Nanobody variants against acylphosphatase

The target is acylphosphatase from Methylocystaceae.

Target sequence: MSRRIVRFFVAGRVQGVGFRNFLVREANARSLDGWTRNRADGSVETLVAGPEQDIAAFLAAAARGPSASRVDRLWEAPAEADALSGVEGFGMAATF

Starting nanobody, numbered sequentially along the chain: ELQLVESGGGLVQAGGSLTVSCAASGFSGRIEYMGWSRQAPGKERELVAGILSSGYIIYADTVKGRFTISRDNAKNTLYLQMNSLKPEDTAMYYCARDVYSEEREERKQYWGQGTQVTVSG

Folding the sequences together gives this model.
């Protein structure tokens, strides 16, 4: 089955509101691989890999966010084909 | 220079429908996002709907099932069809586009000036 990789960012009230924990739960519920991290500019960056249908549902969940959040923007950036090589599971990465 | 111009806003009664559009012109690089955000007076700007470069479409929960985002690539125009409008949908609606320029190795966000949608009743 073909594995998709998507790198995306959310901005708005997305830091300090449990957003990364929310994404970890949503990704693990769908057995997606990757990581999510805070950025210094206030955005949350996420790199996620898995089947297309599961990524689509994950993105819809990310656009909603946890109840304390407000997503103002969501955008995709390029990801290297091997960006998550050897990575299994989904967790938080260090703030960048 | 990329320019975004919204149109189609206006006054409608609750329960009504309206389509807003966003025409883009000028040179741009790789499009990473295009979508609609809105802002009511005294409130934070919020995302309404968006299309990612991979084709994934996202909606805010408050508009899901009522609003439809679409794009006409040939006309370089983004649309938002708004059905079952409610007074709380009253806001200035902005289109936005995130673009990456390989030449400049730079990401830049462009916004239109906005189009007002007012829902009465």
């Amino acid at each position: 089955m073909s594995r998709r990789i998507v790198r995306f960012f959310v901005a708005g009230r997305v830091q300090g509101v449990g957003f990364r924990n929310f994404l970890v739960r949503e990704a693990n519920a769908r057995s997606l691989d990757g990581w999510t991290r805070n950025r210094a500019d206030g955005s949350v960056e996420t790199l996620v890999a898995g089947p297309e249908q599961d990524i689509a549902a994950f993105l819809a969940a990310a656009a909603r966010g946890p109840s304390a959040s407000r997503v103002d923007r969501l955008w995709e950036a390029p990801a290297e084909a091997d960006a998550l090589s050897g990575v299994e599971g989904f967790g938080m990465a260090a703030t960048f | 220079e990329l320019q975004l111009v919204e149109s189609g806003g206006g006054l409608v009664q609750a329960g009504g429908s309206l389509t807003v559009s966003c025409a883009a012109s000028g040179f741009s690089g790789r499009i990473e996002y295009m979508g609609w955000s809105r802002q009511a007076p005294g409130k934070e700007r919020e995302l309404v709907a968006g299309i990612l470069s991979s084709g994934y479409i996202i909606y805010a929960d408050t508009v899901k099932g009522r609003f439809t985002i679409s794009r006409d690539n040939a006309k370089n125009t983004l649309y938002l069809q708004m059905n079952s409008l409610k007074p709380e949908d009253t806001a200035m609606y902005y289109c936005a586009r995130d673009v990456y320029s390989e030449e400049r190795e730079e990401r830049k966000q462009y916004w239109g000036q906005g189009t007002q949608v007012t829902v009465s009743g």

All structures and outcomes here are computed predictions, not laboratory measurements.

1. What happens with E32D in the binder's CDR1 and L52V and S53I in CDR2? E32 and S53 hydrogen-bond to target E76, the former backbone to backbone, while L52 rests against target L59, L74, W75 and E76. The mutant ranks about level with the starting design, which remains the incumbent, the best so far. Its placement is uncertain, so contacts cannot explain the tie.

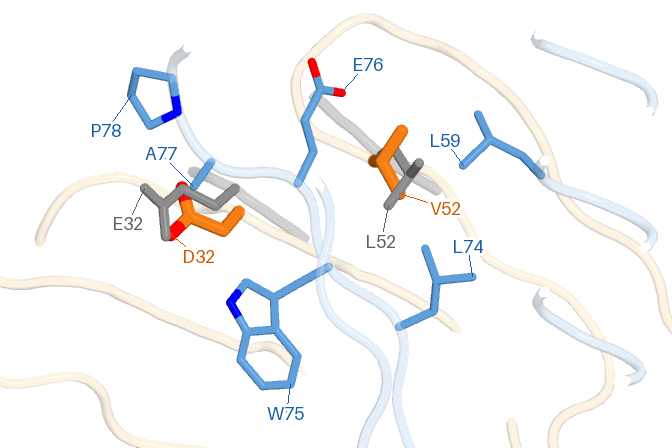
L52V and E32D near target L59, W75 and E76, with old side chains gray, new ones orange and target residues blue. Throughout, dashed lines are the polar contacts of just the one model drawn; a bond that most other predictions lack is treated as absent in the text.

2. How do E32K, L52N and I58F fare? Binder E32 and L52 both meet target E76, and I58 in CDR2 lies against target A63 and L74. This combination ranks worse. No reliable pose emerges, though polar asparagine may be a poor match for leucine's largely hydrophobic surroundings.

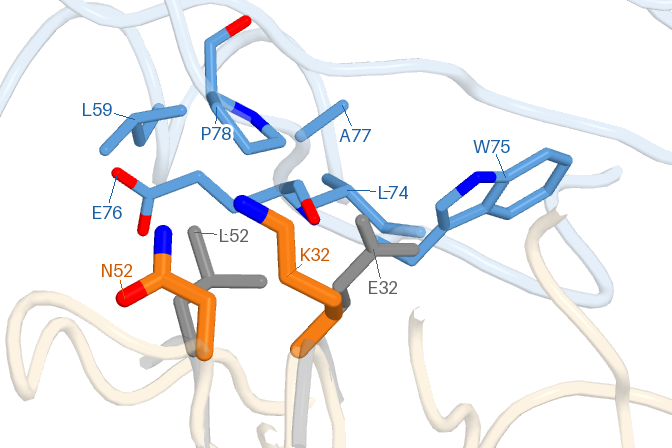
L52N and E32K overlaid on the incumbent's pose, near target L59, L74, W75 and E76.

3. What about E32R, Y33M and I58M? In CDR1, E32 bonds to the backbone of target E76 and Y33 touches target L74 and W75, while I58 meets target A63 and L74. The mutant ranks worse and cannot be placed with confidence. Charge reversal or the lost ring could matter, but neither is tested alone.

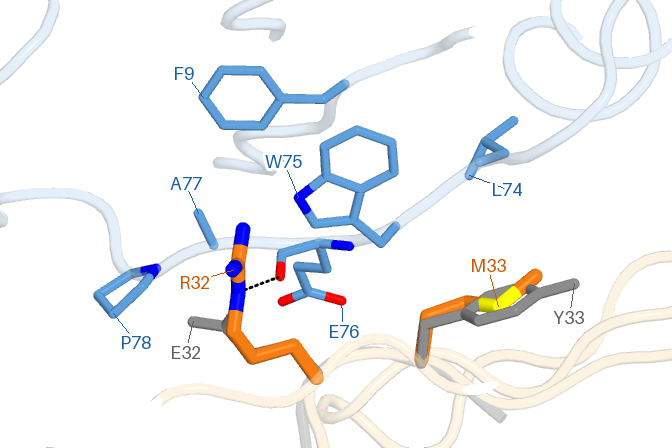
E32R and Y33M beside target F9, L74, W75 and E76.

4. Where do L52V, S54N and D98Q lead? Binder L52 covers target L59 and L74 to E76, and S54 hydrogen-bonds to E76. D98 in CDR3 forms a salt bridge with target R73 and touches W75. The result ranks worse. Its geometry is unsettled, but neutral glutamine cannot keep a salt bridge, which is one possible cost.

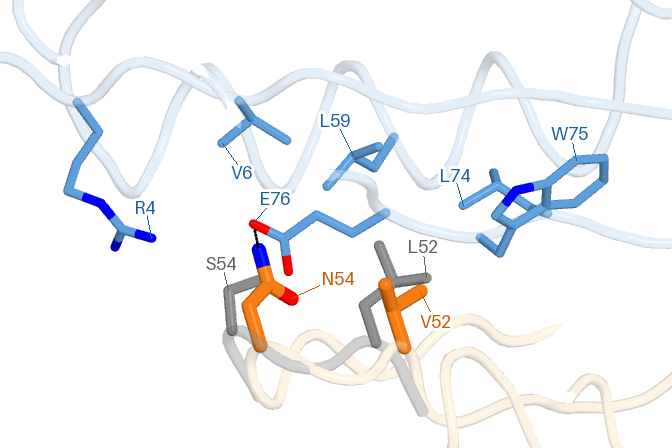
L52V and S54N near target L59, L74, W75 and E76.

5. What does Y56S do alone? This CDR2 tyrosine lies across target V6 and the helix residues E52, I55, A56 and L59. Serine ranks worse. There is no dependable pose to inspect, but so small a side chain probably leaves most of that patch uncovered.

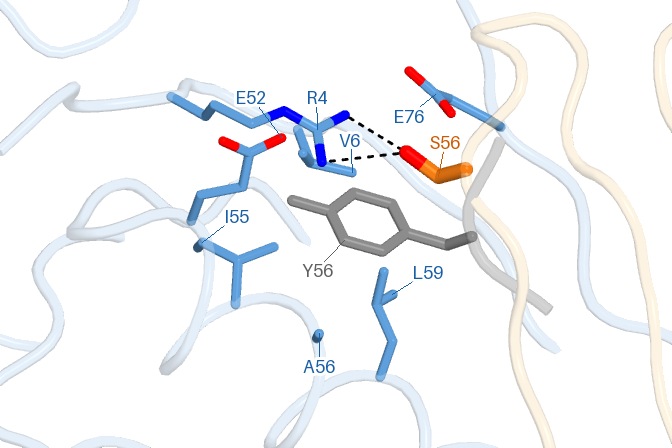
Y56S facing target V6, E52, I55, A56 and L59.

6. How does the binder respond to L52V, I58A and R107M? Its L52 and I58 both lean on target L74 and the neighboring helix, while R107 in CDR3 only grazes target A77. It ranks worse, with its position unresolved. Trimming both hydrophobic side chains together may remove too much packing.

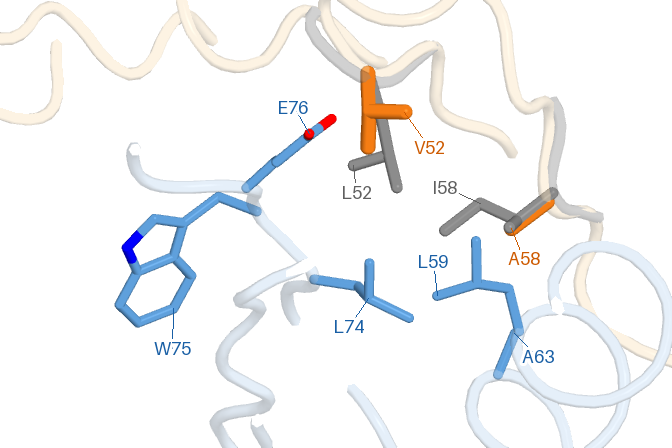
L52V and I58A overlaid on the incumbent's pose, near target L59, A63 and L74.

7. What comes of S53K, S54Q and Y56F, all in CDR2? The serines hydrogen-bond to target E76, and Y56 spans target V6 and the helix. Together the edits rank worse. No trustworthy structure shows why, though longer side chains might disrupt the close approach to E76.

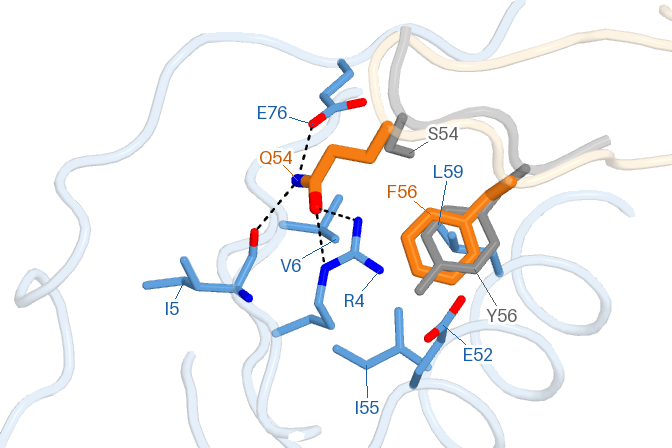
Y56F and S54Q near target R4, V6, E52, L59 and E76.

8. What is the effect of I58L, D98Y and R107Y? Binder I58 touches target A63 and L74, D98 pairs with target R73 beside W75, and R107 skims target A77. The mutant ranks better, and all three edits carry forward. L58 now meets target L59 and L74, Y98 lies against R73 and W75, and Y107 has no stable partner. Framework R45 gains a salt bridge to target D72, although it also nears the like-charged R70, and binder E32 loses its backbone bond. Aromatic packing may offset the lost D98 salt bridge, but no single edit can take the credit.

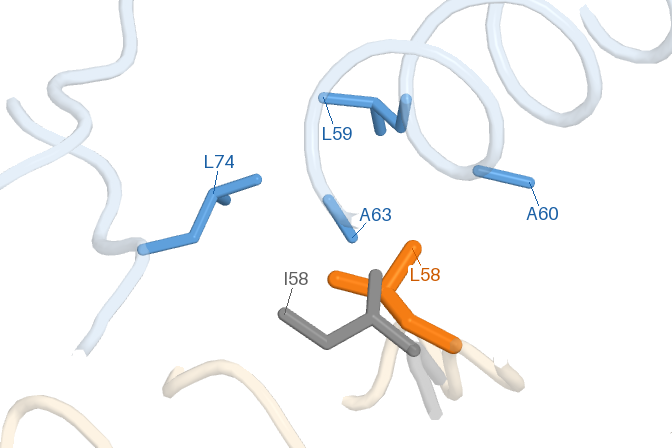
I58L among target L59, A60, A63 and L74.

9. How do Y33M, Y56D and Y98N compare with the new incumbent? Binder Y33 touches target R73 and L74, Y56 hydrogen-bonds to target E52 and covers A56 and L59, and Y98 meets target R73 and W75. They rank far worse, leaving no clear pose. Removing three rings probably costs packing, and binder D56 could repel target E52.

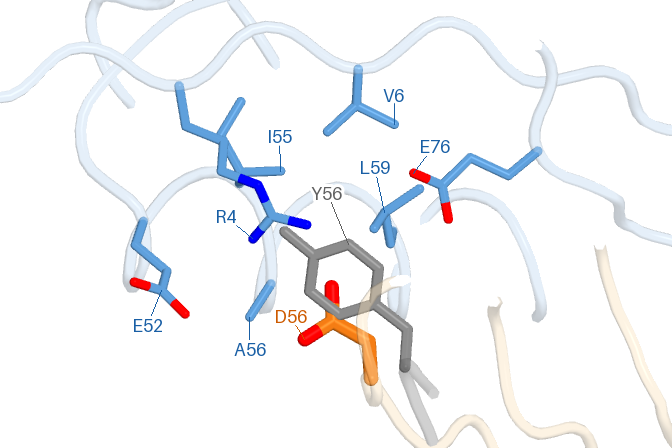
Y56D near target R4, V6, E52, A56 and L59.

10. Does L58V alone change anything? The binder's leucine sits between target L59 on the helix and L74 on a strand. Valine ranks far better and joins the incumbent. It settles against target L59, A60 and A63, while binder Y56 gains contact with target V6, and binder R45 with target R70. The shorter, branched side chain seems to fit the helix surface more comfortably.

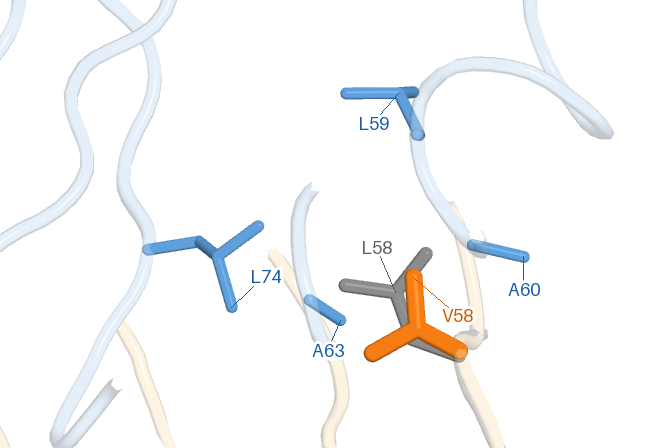
L58V beside target L59, A60, A63 and L74.

11. What follows from E32L, Y98T and Q109A? Binder E32 now only brushes target L74 to E76, and Y98 rests on target R73 and W75. Q109 in CDR3 hydrogen-bonds to target R73 and the backbone of D72. This mutant ranks far better and becomes the incumbent. L32 and T98 both touch target W75, T98 hydrogen-bonds to R73, and A109 stays against R73. Framework E44 also regains a salt bridge with target R70. Hydrophobic cover for W75 and less crowding around R73 are plausible reasons, though the edits cannot be separated.

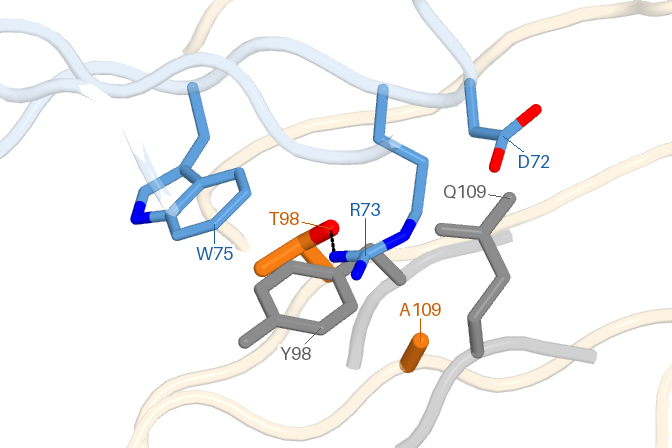
Y98T and Q109A beside target D72, R73 and W75.

12. Where do S53R, Y56E and T98M leave the design? Binder S53 has a backbone hydrogen bond to target E76, Y56 bonds to target R4 and E52 while covering the helix, and T98 bonds to target R73. It ranks far worse. The binder adopts a different pose, with R53 scarcely reaching target E76, E56 grazing target Q53, and M98 on target A63. Putting an acid near E52 in place of a broad ring may help dislodge it.

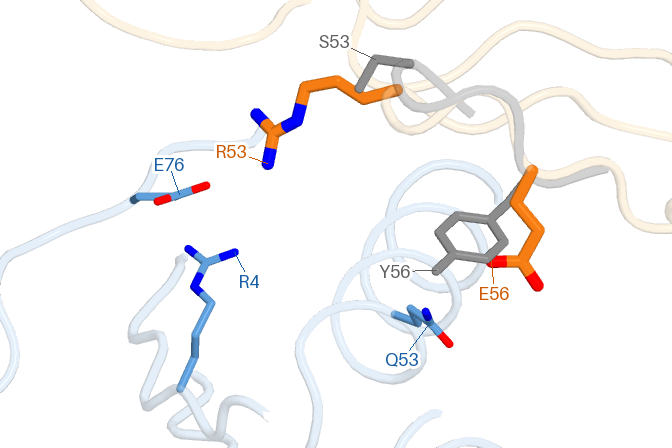
Y56E and S53R near target R4, Q53 and E76, with the incumbent overlaid on the mutant's pose.

13. What if V58I restores the starting residue? Binder V58 currently sits against target L59 and A63. Isoleucine ranks worse. It makes only glancing contact with target L59, A60, A63 and L74, and binder S53 loses its bond to target E76. As with leucine, one extra carbon appears to be more than this spot readily accommodates.

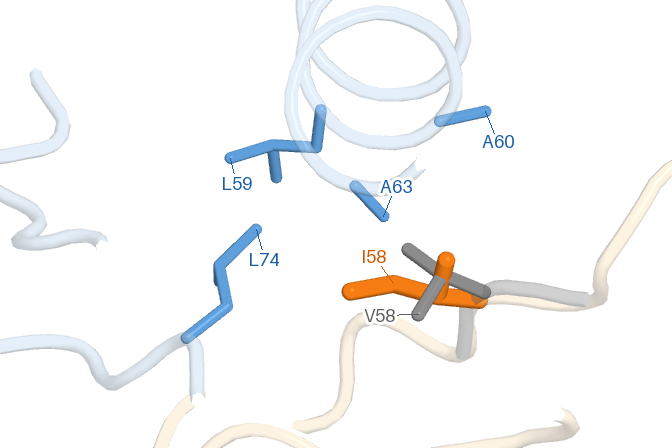
V58I among target L59, A60, A63 and L74.

14. How do L52R, A96D and Y107I turn out? Binder L52 covers target L59 and L74 to E76, while in CDR3, A96 touches target R73 and Y107 now lies against target F9 and W75. The mutant ranks far worse. It docks differently, with R52 forming a salt bridge to target D33, D96 just reaching target R25, and I107 on target R30. The original site probably has trouble accepting charges where nonpolar side chains were packed.

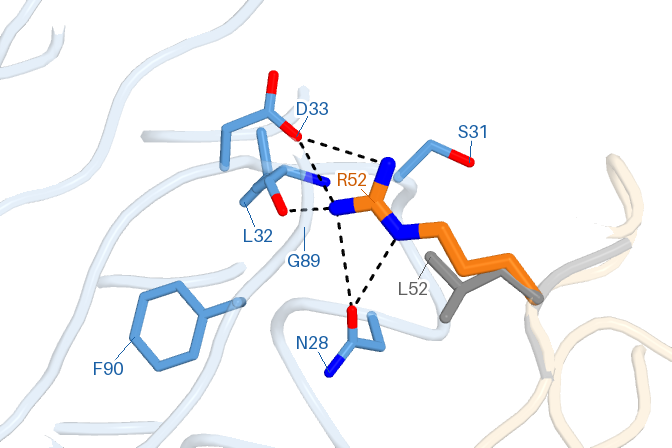
L52R near target N28, S31, L32 and D33, with the incumbent overlaid on the mutant's pose.

15. What do T98V, E105G and Y107R do in CDR3? T98 hydrogen-bonds to target R73 and touches W75, E105 has no lasting contact, and Y107 meets target F9 and W75. The trio ranks far worse. V98 and R107 still touch W75, but the R73 bond and F9 contact disappear, and G105 remains unengaged. Binder E44 also loses its salt bridge to target R70. The missing hydroxyl and ring may outweigh new framework hydrogen bonds to target V71 and D72, and glycine could loosen the loop.

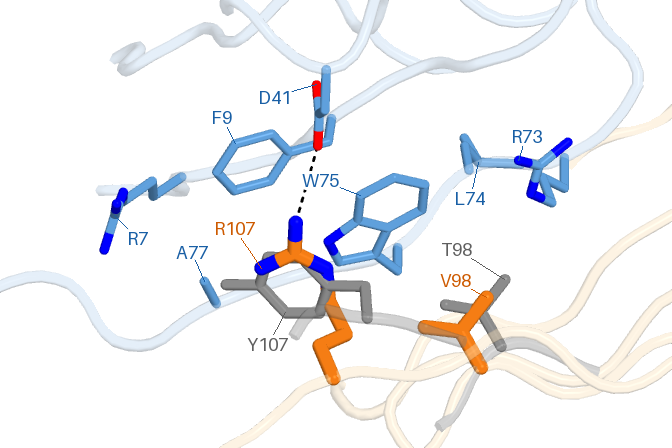
Y107R and T98V near target R7, F9, R73 and W75.

16. How do G55L, Y56K and V58I perform in CDR2? G55 lightly brushes target E76, Y56 bonds to target R4 and E52 amid broad packing, and V58 meets target L59 and A63. They rank worse. L55 finds no steady partner, and I58 shifts to target L74. K56 forms salt bridges with target E52 and E76 but retains only L59 from tyrosine's packing. The charge pairs may not make up for the ring, although V58I is unfavorable even alone.

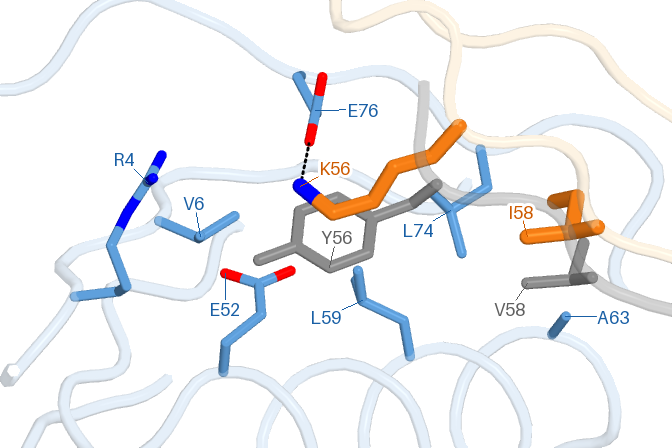
Y56K and V58I near target E52, L59, A63, L74 and E76.

The best design overall is mutant 11, which ranks far better than the start and has a confidently predicted interface. It differs from the start by E32L, I58V, D98T, R107Y and Q109A.

Final sequence: ELQLVESGGGLVQAGGSLTVSCAASGFSGRILYMGWSRQAPGKERELVAGILSSGYIVYADTVKGRFTISRDNAKNTLYLQMNSLKPEDTAMYYCARTVYSEEREEYKAYWGQGTQVTVSG

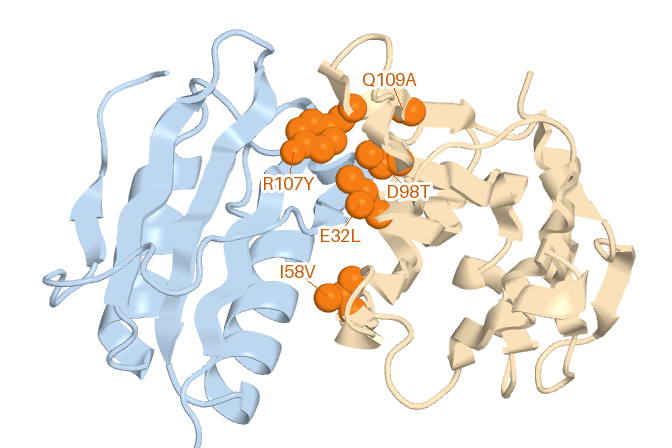
The whole final complex, with the target pale blue, the binder pale orange and side chains that differ from the start as orange spheres.

What does this target want from a binder? The predictions favor hydrophobic cover for the target's helix around L59 and its strand from R73 to E76, edged with polar bonds. On the helix, single edits give the clearest evidence. Binder position 56 favors tyrosine, whose ring covers the surface while it bonds to target R4 and E52, and position 58 favors compact valine over leucine or isoleucine.

Along the strand, the evidence comes from grouped edits and modelled contacts. The favored binder surrounds target W75 with L32, Y33, L52 and Y107, offers small S53 and S54 to target E76, and meets target R73 with a hydrogen-bonding T98 and small A96 and A109. Its framework adds salt bridges, from E44 to target R13 and R70, from R45 to target D72, and from D61 to target R64.

The predictions disfavor shrinking binder Y56 to serine or enlarging V58. Combinations that put a charge at 56 or 96, make 52 polar, or remove both the T98 hydroxyl and the Y107 ring also rank worse, even when new salt bridges or hydrogen bonds appear.